Client: The target is a SnoaL-like domain-containing protein from Actinomycetes.

Target sequence: MTDVHEIEQLLYRYAIAIDTRNWDLLDSCFTPDAAIVMSVAGRYPTPAHYRDKAKVVLAGLDATHHVFSAVTVQVDGDRATAHSYYQAQHCRNALAPRSLFLIGGWVDDELTRVDGRWLISSRRGTAVWFDGNPAVLDMDVQPGANPALLA

Starting minibinder: SAELRAAIKAAIMQVYQLFDVLDTSDPDADDIVEELIEVRKKLADAWVEEDEEAYQALKKRYDELFEEAEARQ

This is the structural model for those sequences.
Amino acid sequence: MTDVHEIEQLLYRYAIAIDTRNWDLLDSCFTPDAAIVMSVAGRYPTPAHYRDKAKVVLAGLDATHHVFSAVTVQVDGDRATAHSYYQAQHCRNALAPRSLFLIGGWVDDELTRVDGRWLISSRRGTAVWFDGNPAVLDMDVQPGANPALLA
Amino acid sequence: SAELRAAIKAAIMQVYQLFDVLDTSDPDADDIVEELIEVRKKLADAWVEEDEEAYQALKKRYDELFEEAEARQ
């Protein structure tokens, strides 16, 4: 089960990259021309565009925590598709007492094997529900007070 | 009120649902997508401030964008 396991680990690498603000690790998850669409955040024609926007949004957040589950993978040679459930908690302490915004939904990925490694070549994130304060993700809100997460 | 916040939350979910459909049908819909993102951001502000006037205006704008998206099909 090497391909399915590898693709699951790739999803976890993405979650770690976002939650730790590791931008090189985030780029490592995608082919350079991967299109990314996140219904909560918009369209990103490349991973570089996605990373640059994520830097701005996450600079305002004190913490995020992404959880992937229920991963279903179909492999066809050097191509694959994956459907996974996610929950993403977001925290912006400046908005206390309503500092949390939790999104639940799913991600549909197309993947290709490049130089023996699986990479995401197309991603679509679908928000199904949320709870909490939707202004937590508003890029126009002042950045949080935790500069260590920004370094 | 709790009722206003529930209505605003429902409007935000409508924005997400329309954005999801647009993304699969037309790469030239980027102008509508950009406006929907702004509507969503302002709905979040209206949720925080419990601003009914803003909510009503934004819901109307959403309805106009929805009709524009359908007309481009």

Consultant: All structures and binding effects here are predictions from modelled complexes, not measurements.

Client: Assess whether the binder mutation D45Y damages binding.

Consultant: It doesn't; predicted binding improves. D45, in helix 2, sits near the target's like-charged D138, whereas tyrosine packs against target V141 and L149. Relieving repulsion or adding packing could explain the gain. D45Y enters the baseline.

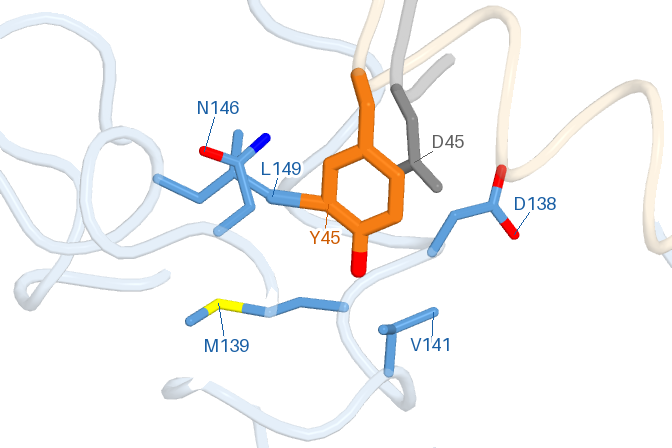
D45Y near target D138, V141 and L149, with the old side chain gray, the new one orange and target residues blue. These views use one predicted model apiece and draw its polar contacts as dashes; only those that persist from model to model count as bonds in the text.

Client: Does I12R compromise binding relative to that baseline?

Consultant: Yes, severely, in the prediction. I12, in helix 1, rests against target F130 and P134, and the arginine variant has no reliable pose. This hydrophobic patch probably cannot accommodate a long, charged side chain. I12 stays.

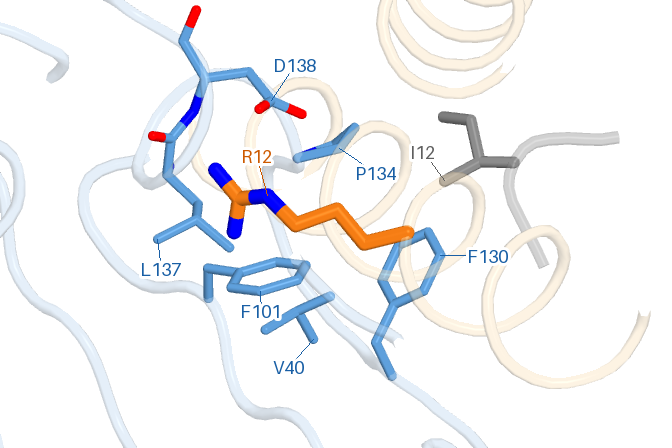
I12R overlaid on the earlier pose, near target F130 and P134.

Client: Is binding enhanced by Y45A?

Consultant: No, predicted binding is essentially unaltered. Alanine gives up the packing on target V141 and L149, which suggests the first round's gain comes mainly from removing aspartate. The baseline keeps Y45.

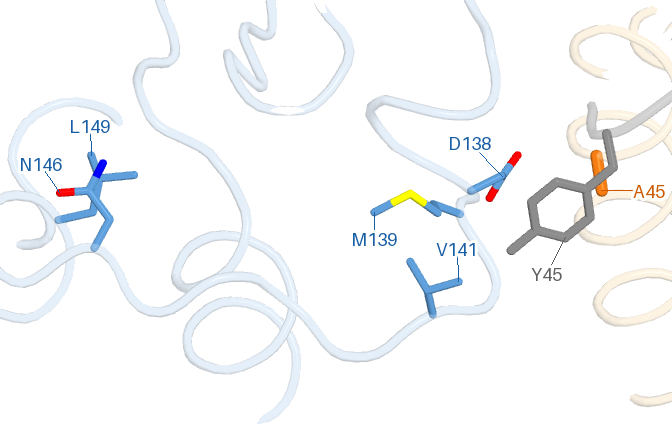
Y45A near target D138, V141 and L149.

Client: Classify the effect of K9F on binding as increased, decreased or unchanged.

Consultant: Decreased, as modelled. K9, in helix 1, packs on target F130 and hydrogen-bonds to its backbone. Phenylalanine touches more of the target, including F101 and P134, but cannot form that bond. Binder I12 and M13 also lose packing, and new hydrogen bonds elsewhere apparently fail to compensate. K9 stays.

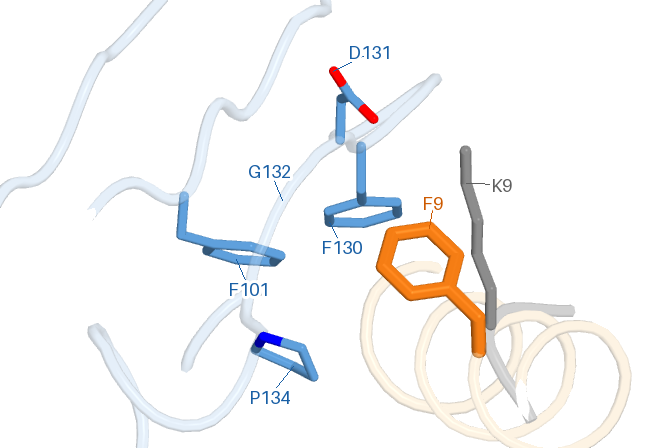
K9F among target F101, F130, D131 and P134.

Client: Assess whether I37L harms binding.

Consultant: It doesn't; predicted binding is stable. I37, in helix 2, only grazes target A41, while leucine packs against it. That seems too small a change to matter, and I37 remains.

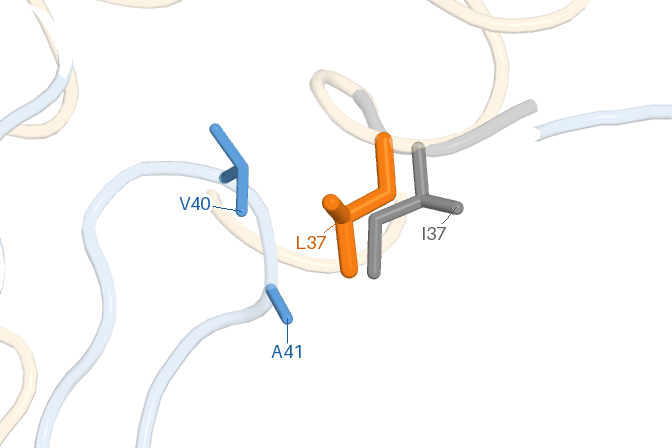
I37L beside target V40 and A41.

Client: Do V48I and E49K together compromise binding?

Consultant: Yes, they are predicted to. In helix 2, position 48 goes from brushing target N133 and A135 to packing on A135, while position 49 loses its faint contact with target N146 and A148. These shifts don't explain the decline or single out either mutation. Neither is kept.

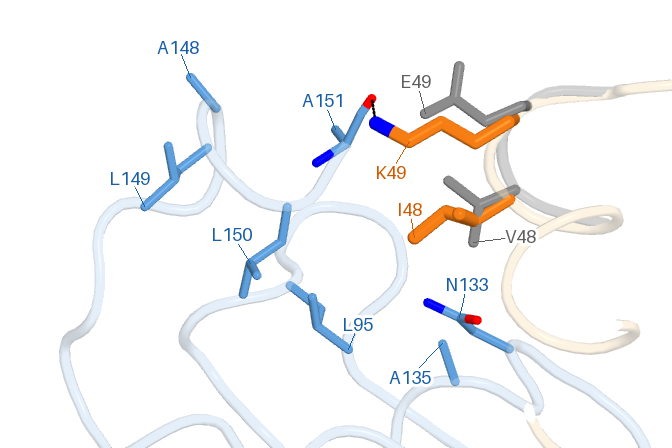
V48I and E49K near target N133, A135 and A148.

Client: Does D20G enhance binding?

Consultant: No, predicted binding is greatly diminished. D20, in helix 1, makes a salt bridge and a backbone hydrogen bond with target R124; with glycine, no dependable pose emerges. Glycine removes the polar side chain and may also loosen the helix. D20 stays.

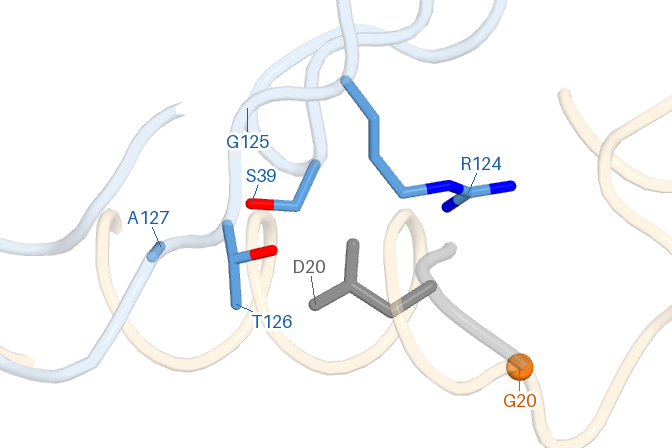
D20G overlaid on the earlier pose, near target S39, R124 and T126.

Client: How would you classify the effect of D26W?

Consultant: Predicted binding is sharply decreased. D26, in the loop between helices, scarcely reaches target R43, yet the tryptophan variant cannot be placed with confidence. So slight a contact doesn't explain this, though aspartate might help shape the loop. D26 stays.

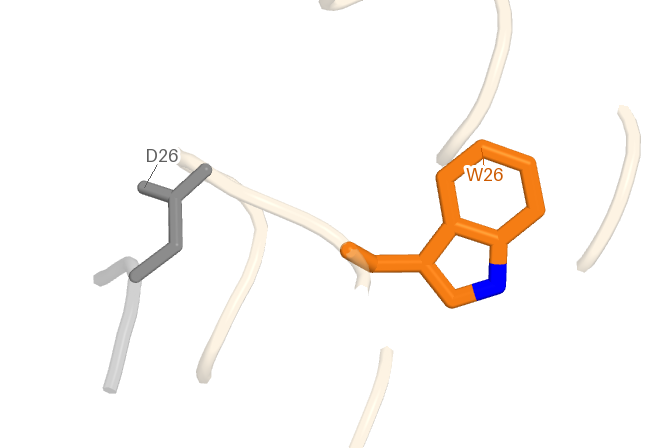
D26W overlaid on the earlier pose, with no target residue close enough to draw.

Client: Assess whether F19M damages binding.

Consultant: It doesn't; modelled binding holds steady. This helix 1 position trades packing on target S39 for A41, and binder D20 and D23 pick up contacts nearby. An aromatic ring appears dispensable here, but the baseline retains F19.

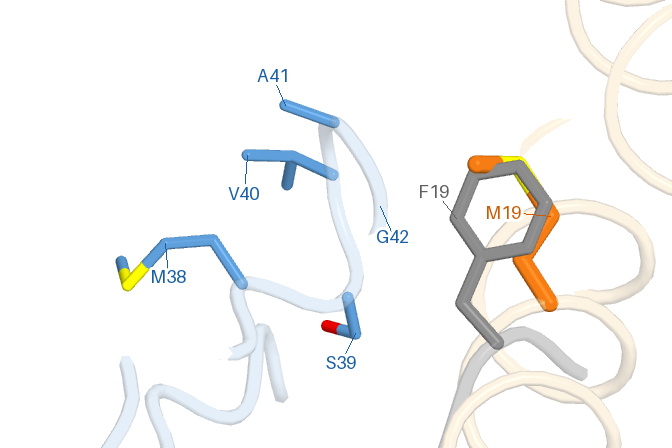
F19M beside target S39, V40 and A41.

Client: Does combining D26N with R40V compromise binding?

Consultant: Yes, the prediction is far worse, with no trustworthy pose. Binder R40, in helix 2, forms a salt bridge with target D138 and hydrogen-bonds to the backbone of target V40; valine's side chain can do neither. That is a plausible cause, but D26 also seems sensitive, so the blame cannot be assigned. Both mutations are dropped.

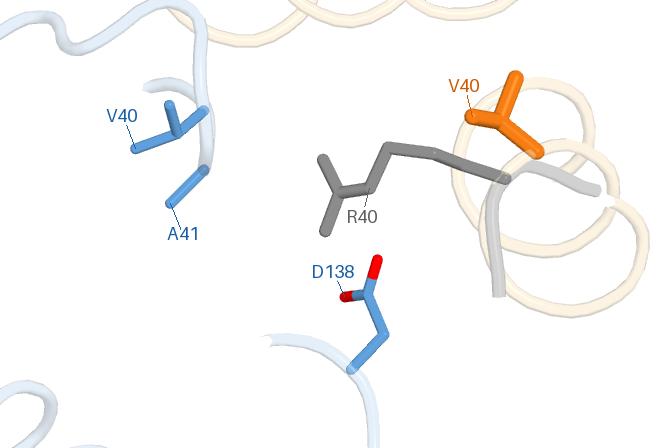
R40V overlaid on the earlier pose, near target V40, A41 and D138.

Client: Is binding enhanced by A44V?

Consultant: No, it is predicted to fall steeply. A44, in helix 2, lies against target P134 and A135, and the valine variant yields no convincing pose. There is probably too little room for a branched side chain. A44 stays.

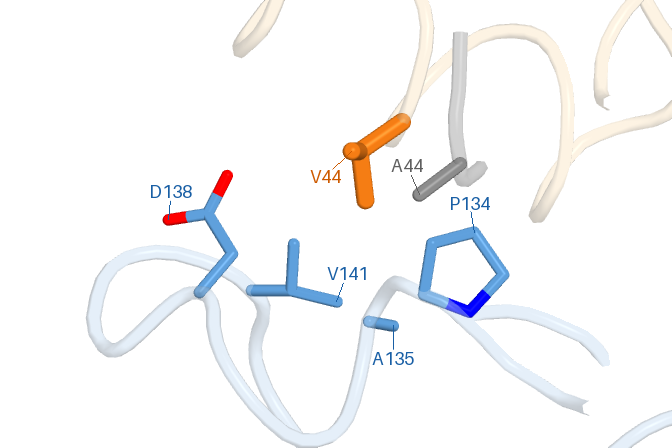
A44V near target P134, A135 and D138.

Client: Classify the effect of V33L.

Consultant: Predicted binding is increased. V33, in helix 2, has no consistent target contact, but leucine packs on target R43, and binder F19 regains contact with target G42. The extra length likely lets it reach the arginine's nonpolar stem. V33L joins the baseline.

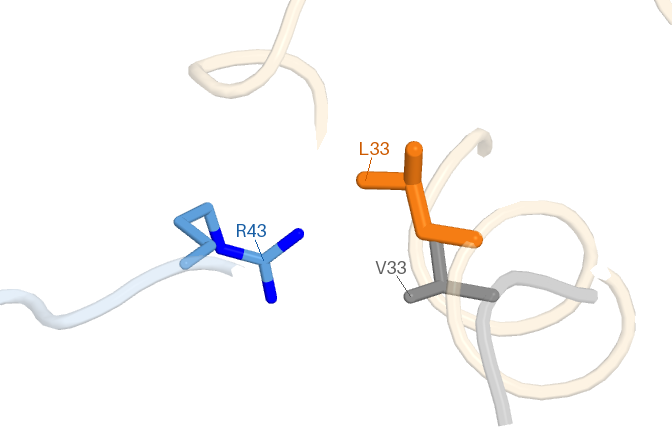
V33L beside target R43.

Client: Assess whether F19L with D20N damages binding.

Consultant: It doesn't; predicted binding is stable. L19 keeps the packing on target S39 but loses G42. N20 gives up the salt bridge to target R124, retains the backbone hydrogen bond, and bonds to target S39 and the A127 backbone. Those bonds may substitute for the charge, something glycine's lack of a side chain would hinder. The baseline is unchanged.

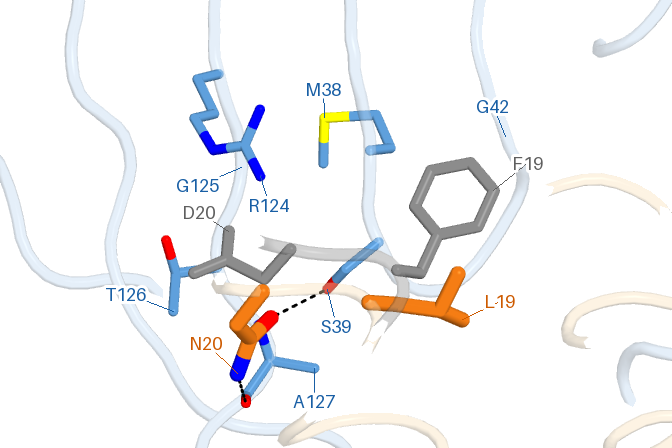
F19L and D20N near target S39, G42, R124 and A127.

Client: Do Y16I and D23A together compromise binding?

Consultant: No, they are a predicted improvement. In helix 1, Y16 packs on target V40, I103, A127 and F130, whereas isoleucine touches S39 and V40. D23 has no steady contact in this baseline, while A23 packs on target V37 and makes a backbone hydrogen bond with R43. Binder T24 and D26 also gain contacts. Smaller side chains may let the helix settle closer, though neither mutation can be credited alone. Both are carried forward.

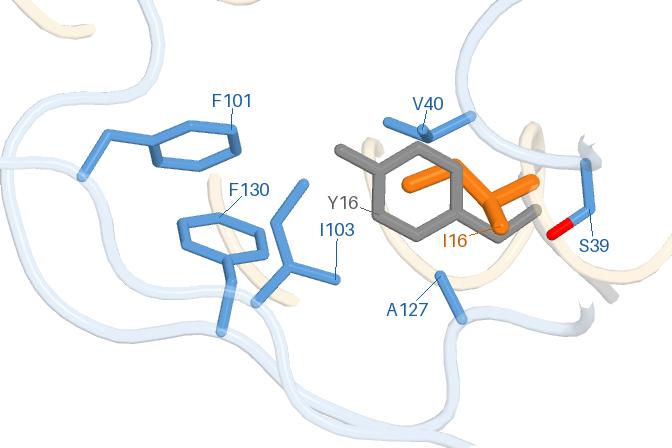
Y16I near target S39, V40, I103 and F130.

Client: Is binding enhanced by K9V?

Consultant: No, computed binding is much diminished. Valine still packs on target F130 but loses the hydrogen bond to its backbone, and binder R40 loses its packing on target V40. As with phenylalanine, nonpolar contact seems a poor replacement for that bond. K9 stays.

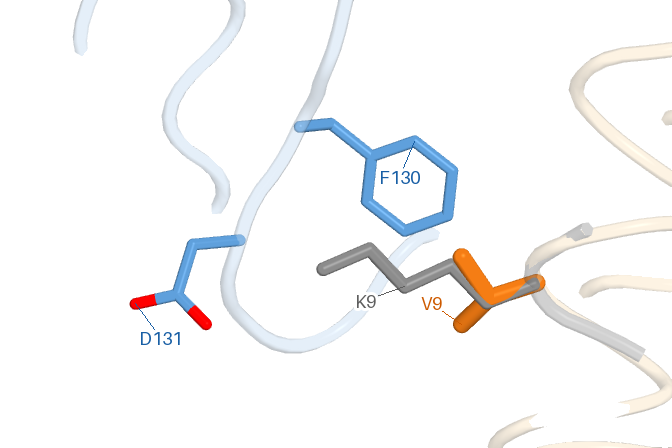
K9V beside target F130 and D131.

Client: Classify the effect of K9E with F19L.

Consultant: Decreased, in the prediction. E9 packs on target F130 without bonding to its backbone, and L19 keeps target S39 but loses G42. The missing bond fits the other position 9 results, although this pair doesn't isolate it. Neither mutation is kept.

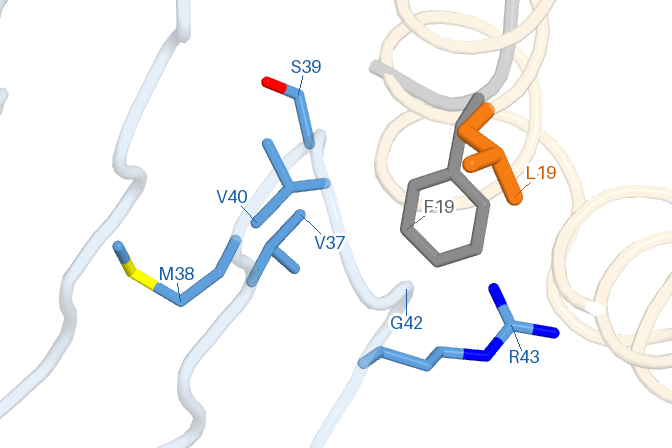
F19L near target S39, V40 and G42.

Client: Which design comes out best?

Consultant: The one carrying Y16I, D23A, V33L and D45Y. It is predicted to bind far better than the start, with a confidently modelled interface.

Final sequence: SAELRAAIKAAIMQVIQLFDVLATSDPDADDILEELIEVRKKLAYAWVEEDEEAYQALKKRYDELFEEAEARQ

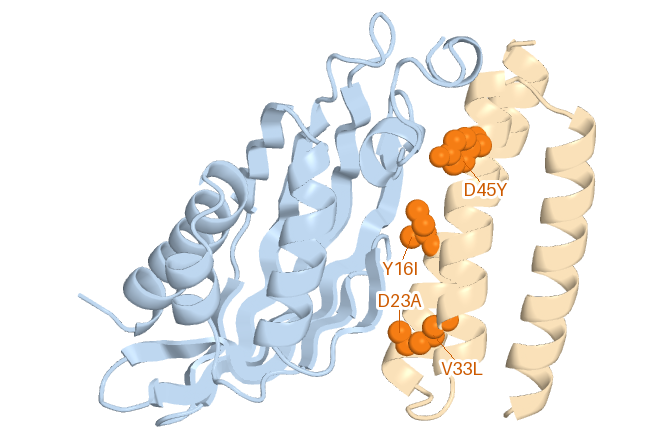
The final complex, with the target pale blue, the binder pale orange and side chains that differ from the start as orange spheres.

Client: What does this target want from a binder?

Consultant: Around target F130, the predictions favor hydrophobic packing from binder I12 and M13, with lysine at 9 to donate a hydrogen bond to the target backbone. Near target R124 and T126, they favor a hydrogen-bonding side chain at 20: aspartate, or perhaps asparagine. Around target V37 to R43, they favor I16 and A23 as a pair, leucine at 33, and a sizeable nonpolar residue at 19.

Beside target P134 to D138, they favor a small alanine at 44 and an uncharged residue at 45. Binder R40 supplies a salt bridge there, though its contribution is not isolated. The changes to avoid are arginine at 12, glycine at 20, tryptophan at 26, added bulk at 44, an acid at 45, and any loss of the hydrogen bond from 9.